A lone tryptophan stands out in the site studied here, a patch of helices and loops that also offers hydrophobic and charged side chains. The target is an SGNH/GDSL hydrolase family protein from Chloroflexota, possibly just one domain of it, and the binder is a 64-residue minibinder that faces it with two helices. Every structure and outcome below is computed, and none is measured.

Target sequence: MILQYFINDIDIAAKSNGMQWDFAAPSVPPIADQSYLASFLFWRANYERLFHNVHDGRTEWEFYYAAYDNAYIFDIHRQEIERLIDAVEDRGARLIVLIFPNLLDPVGSVPYVDRVAQVFEARGITDILKLTDEAAARPLEERIVSPFDLHASVAFNRRIGDMLYDQFFAP

Starting binder: SREEIIRDIEALEAVAAYVSELLKEAKDTIKREGSTPSREYYKSALQEIIQIAEDEIAELKGML

Here is the predicted structure of the unmutated complex.
Amino acid sequence: MILQYFINDIDIAAKSNGMQWDFAAPSVPPIADQSYLASFLFWRANYERLFHNVHDGRTEWEFYYAAYDNAYIFDIHRQEIERLIDAVEDRGARLIVLIFPNLLDPVGSVPYVDRVAQVFEARGITDILKLTDEAAARPLEERIVSPFDLHASVAFNRRIGDMLYDQFFAP
Amino acid sequence: SREEIIRDIEALEAVAAYVSELLKEAKDTIKREGSTPSREYYKSALQEIIQIAEDEIAELKGML
Repeated sequence: MILQYFINDIDIAAKSNGMQWDFAAPSVPPIADQSYLASFLFWRANYERLFHNVHDGRTEWEFYYAAYDNAYIFDIHRQEIERLIDAVEDRGARLIVLIFPNLLDPVGSVPYVDRVAQVFEARGITDILKLTDEAAARPLEERIVSPFDLHASVAFNRRIGDMLYDQFFAP
Repeated sequence: SREEIIRDIEALEAVAAYVSELLKEAKDTIKREGSTPSREYYKSALQEIIQIAEDEIAELKGML
């Protein structure tokens, strides 16, 4: 089984346990609907606000980092990870873990990538691939889909596939 | 039409004003709490959106 872990996977534990990240859905004003370009630019600004907005003095990524730094929340999230490991072990499956950094700030997310890796290592999981160095080796435009979609690009996913094969499946 | 151009200008001006308020908030956060790659990216994205709107407004005004 290949698990893709993202640094924002702590989100549910954070929101369920007292960290509120409230982002109101954007409402397109009637005047912006009169122009295709105005509507597009309004929507783009709210997309950027959704993923990078200052909320209570922090961006979305800074909220996730604060969740990791909250010992109570991180303990809950660690137990969620441990239950996942238990379920995989109960099935007798091999667990391979991909840990994605913050693709906007791969180097800055290293402490959180390493902390998540330690949770898996403490449970005896050794098939761990931290994608921090591979993401940091590329300009932003080569590791994300587009300025409007901050998921891993096709080219970056292809490289990840090669790394998985070479590290875990090649003789 | 002239009426369509005026409506387009008004729509773009409203969006530029809205995004300018977001940019002010983004700049204030950087000043208060410091720079990060995510904060700089957000600021730069908002500046780009405003520049696109302003360039189109200028082009449309030249058509009147």

Each mutant is built from, and compared with, the best design so far, called the reference. Replacements are always in the binder.

## Mutant 1

Can T to E at position 29, with S to E at position 38, out-bind the starting design?

Prediction: Yes, by a wide margin. In helix 1, T29 rests on target V54, whereas E29 hydrogen-bonds to target H52. In helix 2, S38 only grazes the target, whereas E38 hydrogen-bonds to its T59 and lies against its W61. These bonds plausibly outweigh E38's nearness to the like-charged target E62 and the loss of binder R39's salt bridge to it. This mutant becomes the reference.

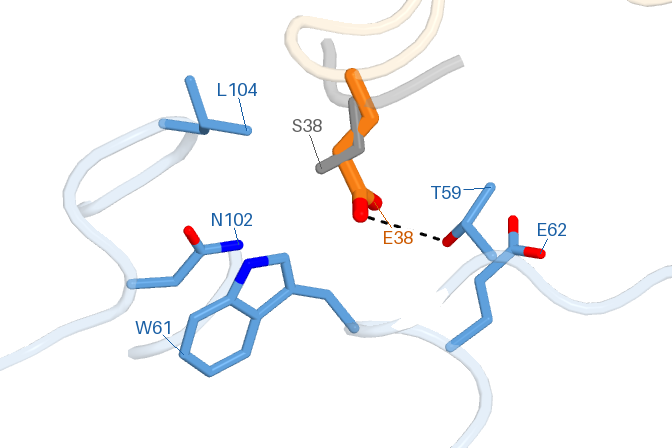
S to E at position 38 near target T59, W61 and E62, with the old side chain gray, the new orange and target residues blue. Dashes in these pictures mark polar contacts in a single prediction; the text counts only contacts that most of the models share.

## Mutant 2

In what direction, if any, do E to N at position 38 and Y to L at position 42 move binding?

Prediction: Sharply downward. No reliable pose emerges, so the new contacts are unknown. The replacements remove both the glutamate bonded to target T59 and the ring lying on target E48, R49 and H52; either could matter.

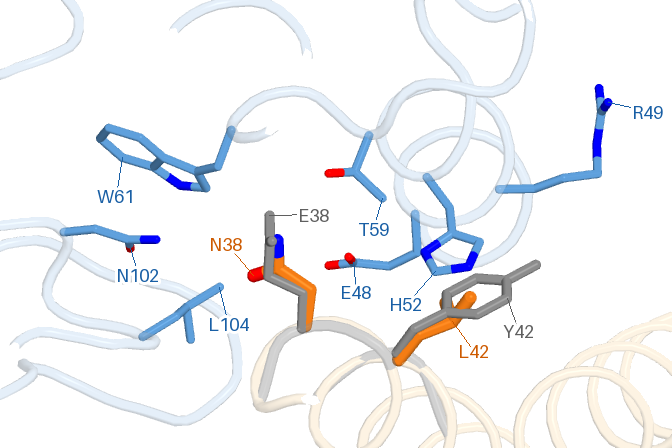
E to N at position 38 and Y to L at position 42, laid onto the reference pose near target R49, H52, T59 and W61.

## Mutant 3

Do A to M at position 11 and A to E at position 45 disrupt association?

Prediction: Yes, severely. Again the pose is uncertain. Binder A11, in helix 1, only brushes target I31 and its neighbors, while binder A45, in helix 2, sits against target E48. A glutamate there might be repelled, though methionine could also contribute.

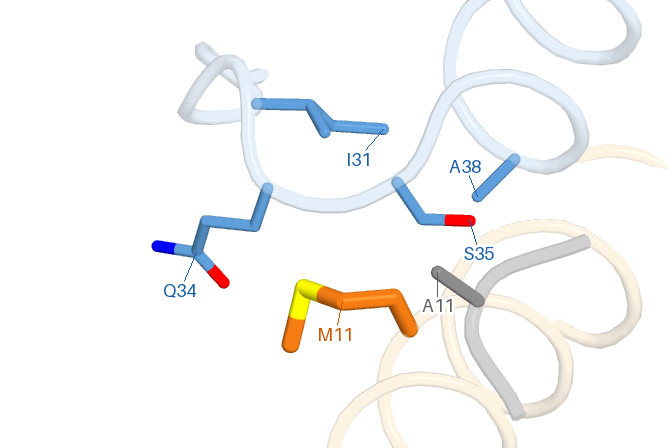
A to M at position 11 near target I31, Q34, S35 and A38.

## Mutant 4

With R to M at position 39 and A to L at position 45, does the binder hold on more firmly?

Prediction: No, far less firmly. Position 39 skims target H52 either way. L45 extends alanine's contact with target E48 to P147 and F148, but helix 1 loses contacts with target A45, R49 and H52. Leucine may be bulky enough to shift the binder.

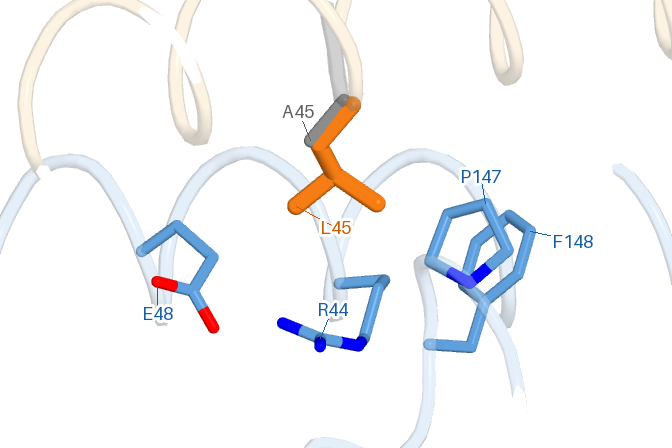
A to L at position 45 near target E48, P147 and F148.

## Mutant 5

Can Y to H at position 18, with P to E at position 37, out-bind the reference?

Prediction: No, it falls short. H18 keeps tyrosine's contact with target F42 but drops its hydrogen bond to target R49. E37 gives up proline's contact with target D105, and binder E38 leaves target T59 and W61. New salt bridges elsewhere apparently fail to compensate.

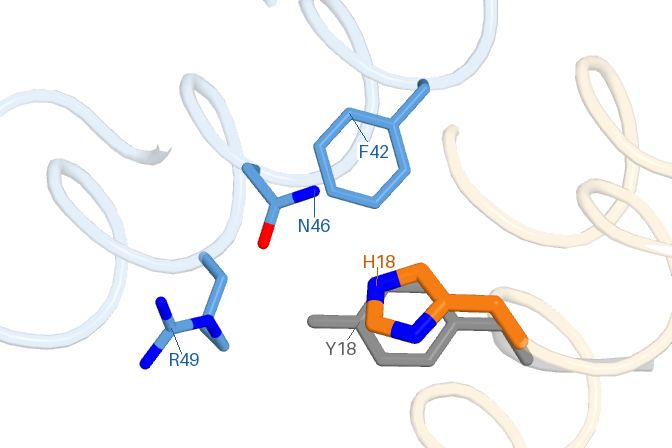
Y to H at position 18 near target F42, N46 and R49.

## Mutant 6

Which way, if any, do L to D at position 22 and P to R at position 37 move binding?

Prediction: Steeply downward. D22 turns leucine's packing on target R49 into a salt bridge, but R37 loses target D105 and finds no lasting partner. Binder E38 again leaves target T59 and W61, suggesting that the rigid proline helps position its neighbor.

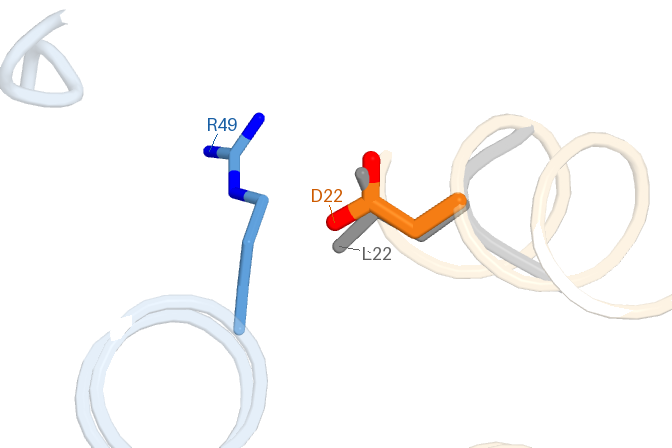
L to D at position 22 near target R49, with the old binder laid onto the new pose.

## Mutant 7

Do E to N at position 38 and E to R at position 56 disrupt association?

Prediction: Yes, badly. The shorter N38 trades target T59 and W61 for the backbone of target G57, while position 56 touches target L37 as before. Binder P37 and Y41 lose target D105 and L104, respectively, hinting that this end of helix 2 slips.

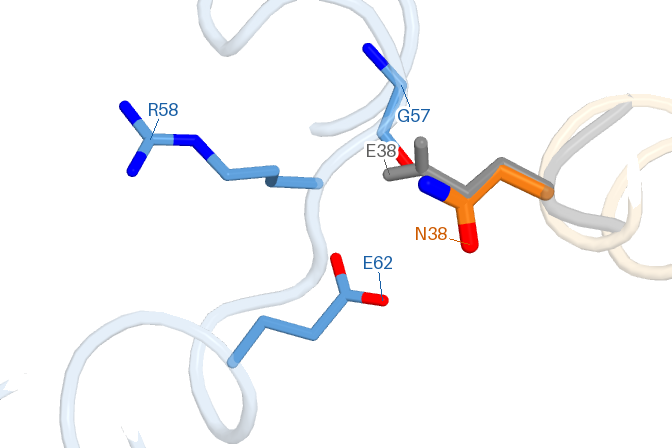
E to N at position 38 near target G57, R58 and E62, with the old binder laid onto the new pose.

## Mutant 8

With E to R at position 38 and R to H at position 39, is the grip firmer?

Prediction: No, much weaker. H39 settles more closely on target H52 than arginine does, but R38 abandons target T59 and W61. Contacts with target D105 and L104 vanish too. Removing the like-charge pairing with target E62 appears not to repay these losses.

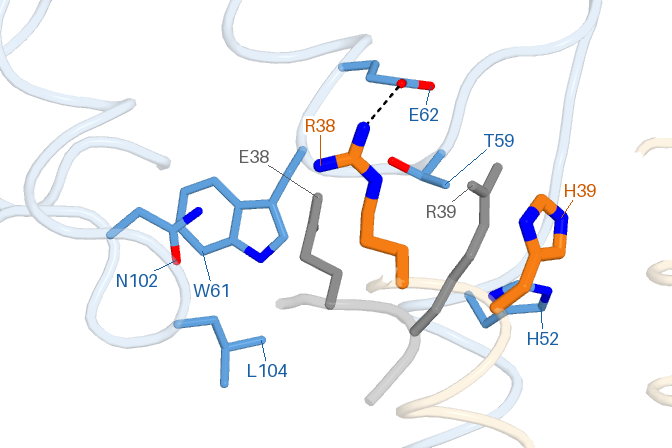
E to R at position 38 and R to H at position 39 near target H52, T59, W61 and E62.

## Mutant 9

Can Y to M at position 41, with I to V at position 49, out-bind the reference?

Prediction: No, it falls far short. Binder Y41 packs against target L104 and L150 and hydrogen-bonds to target E48 and the P147 backbone; M41 makes no stable contact. V49 keeps target L41 and R44 but, being smaller than isoleucine, misses target A45 and F148. Both replacements thin helix 2's packing.

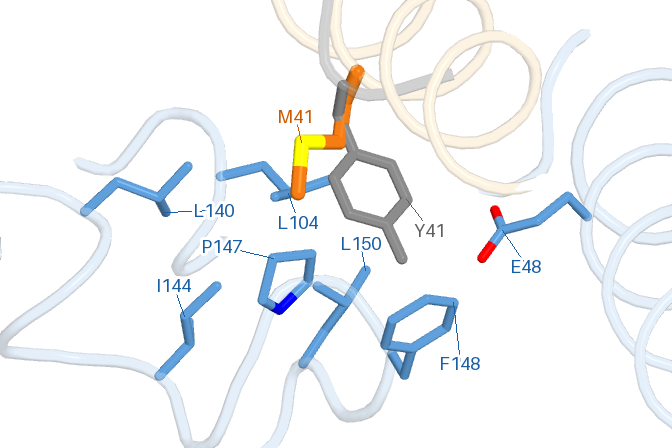
Y to M at position 41 near target E48, L104, P147 and L150.

## Mutant 10

In what direction, if any, do L to A at position 46 and A to T at position 53 move binding?

Prediction: Neither; it stays about level. Shortening binder L46 ends its contact with target A45, which binder Y18 and L22 now touch. T53, like alanine, only grazes target L41. Both helix 2 positions seem tolerant of these replacements, and the reference stands.

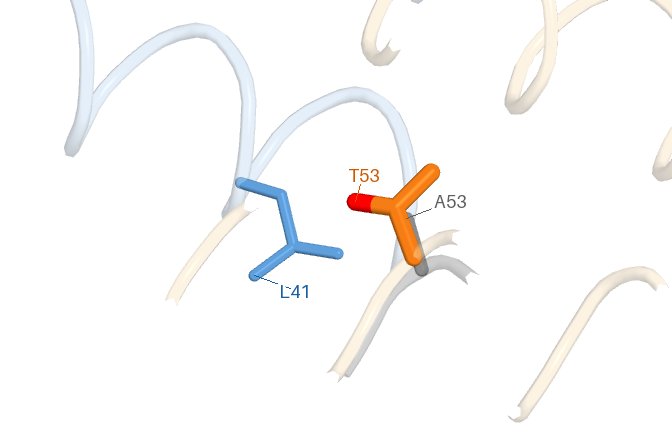
A to T at position 53 near target L41.

## Mutant 11

Do A to I at position 14 and V to Y at position 15 disrupt association?

Prediction: Yes, association suffers. Position 14 touches target I31 either way. Y15 keeps valine's contacts with target A38 and F42, reaches I31 and hydrogen-bonds to the A32 backbone, but loses target L41. This stretch of helix 1 may fit better with compact side chains.

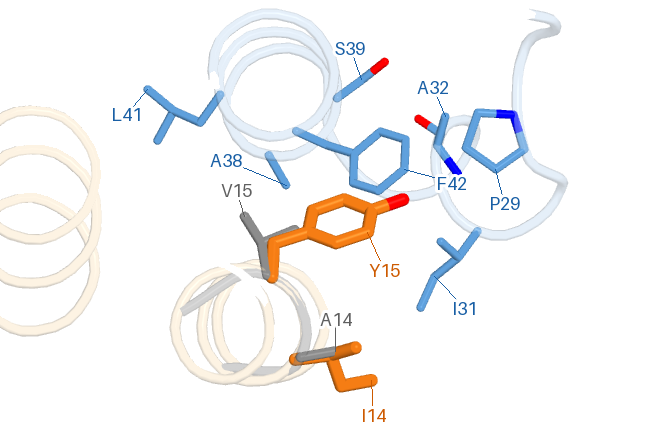
A to I at position 14 and V to Y at position 15 near target I31, A32, A38, L41 and F42.

## Mutant 12

With Y to H at position 18 and Y to I at position 41, does the binder hold on more firmly?

Prediction: No, less firmly. H18 stays on target F42 and hydrogen-bonds to target N46 instead of R49. I41 still packs on target L104 and L150, but has no hydroxyl to bond with target E48 or P147. Hydrophobic packing alone may not replace that tyrosine.

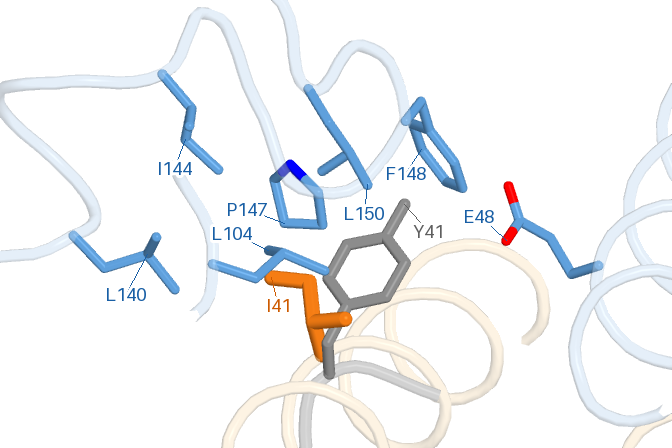
Y to I at position 41 near target E48, L104, P147 and L150.

## Mutant 13

Can L to Q at position 22, with A to K at position 58, out-bind the reference?

Prediction: Yes, it can. Q22 preserves leucine's packing on target R49, and its amide adds a hydrogen bond to the backbone of target A45. Position 58 has no lasting contact before or after, so glutamine is the likelier cause, though it is not tested alone. This mutant becomes the reference.

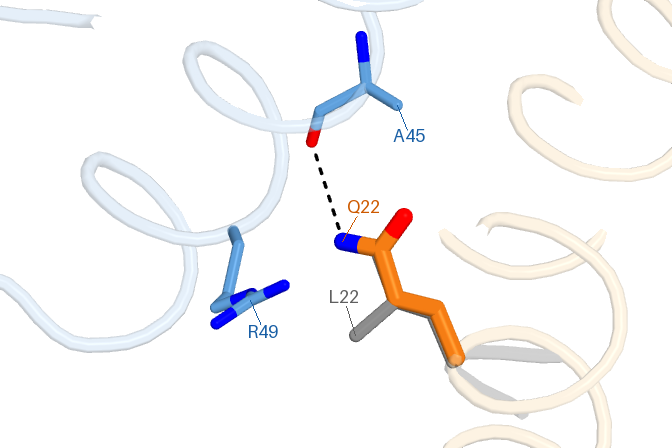
L to Q at position 22 near target A45 and R49.

## Mutant 14

Which way, if any, do R to K at position 7 and E to S at position 38 move binding?

Prediction: Far downward. K7, in helix 1, rests on target Q34, which arginine only brushes. S38 loses the hydrogen bond to target T59 and the packing on W61, probably because serine is too short.

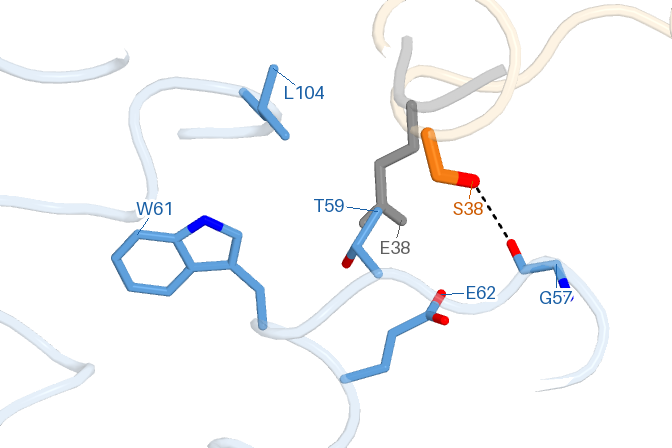
E to S at position 38 near target G57, T59 and W61.

## Mutant 15

Do Y to W at position 42 and L to Y at position 46 disrupt association?

Prediction: Yes, severely. W42 keeps target E48 and H52 but swaps R49 for F51. Y46 touches target A45 and E48 and bonds to the R49 backbone, where this reference's leucine has no steady contact. However, binder Q22 loses its backbone bond and E29 its packing on target H52, so the larger rings may displace helix 1.

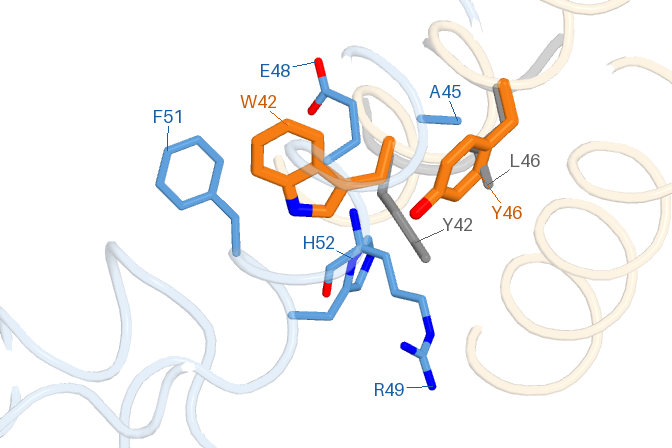
Y to W at position 42 and L to Y at position 46 near target A45, E48, R49, F51 and H52.

## Mutant 16

With E to A at position 21 and A to V at position 45, is the grip firmer?

Prediction: Yes, it is firmer. Position 21 has no stable target contact either way. V45 keeps alanine's contact with target E48 and adds F148, while binder Y41 switches a hydrogen bond from target E48 to R44. Valine may fill the space without the crowding suspected for leucine, though its effect is not isolated. This mutant becomes the reference.

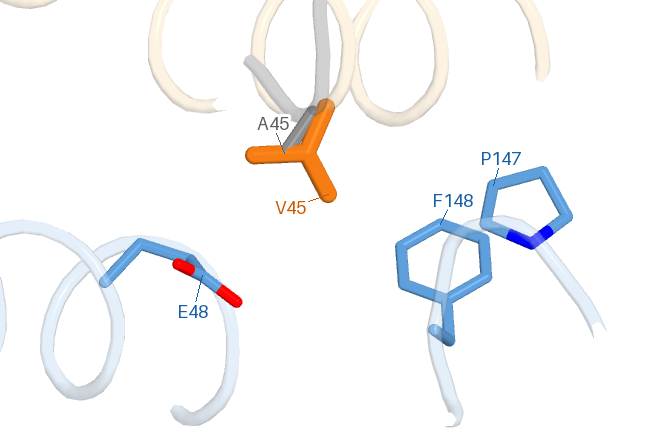
A to V at position 45 near target E48, P147 and F148.

## What the target favors

Mutant 16 is the best overall, with a confidently modelled interface and much stronger predicted binding than the start. It carries A21, Q22, E29, E38, V45 and K58.

Final binder: SREEIIRDIEALEAVAAYVSAQLKEAKDEIKREGSTPEREYYKSVLQEIIQIAEDEIKELKGML

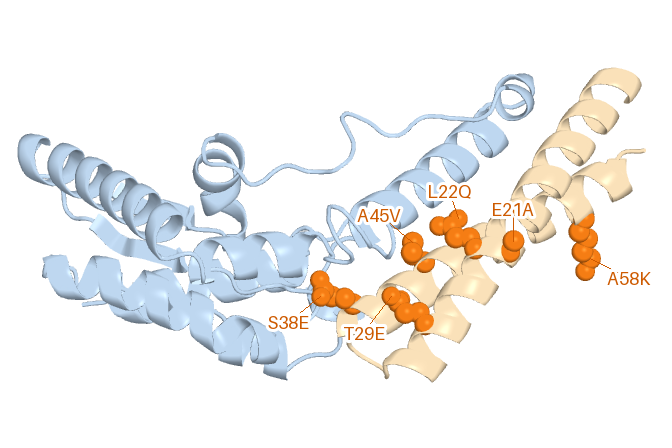
The final complex, with the target pale blue, the binder pale orange and side chains that differ from the start as orange spheres.

Because replacements come in pairs, preferences at single positions remain inferences. The predictions favor a hydrophobic core: binder L12, V15, Y18 and V19 against target L37, A38, L41, F42 and A45, and binder V45, I49 and I52 around target F148. They favor tyrosine at 41, combining packing on target L104 and L150 with a bond to the P147 backbone, and tyrosine at 42, across target E48, R49 and H52.

Around this core, they favor polar side chains long enough to reach a partner: glutamine at 22 for the target's A45 backbone, glutamate at 29 for its H52, and glutamate at 38 for its T59 and W61, with proline kept at 37.

They disfavor every mutant that replaces E38, P37 or a contacting tyrosine, as well as those with a large ring at 15 or 46, or leucine or glutamate at 45. A new contact seems to help only when the established ones largely survive.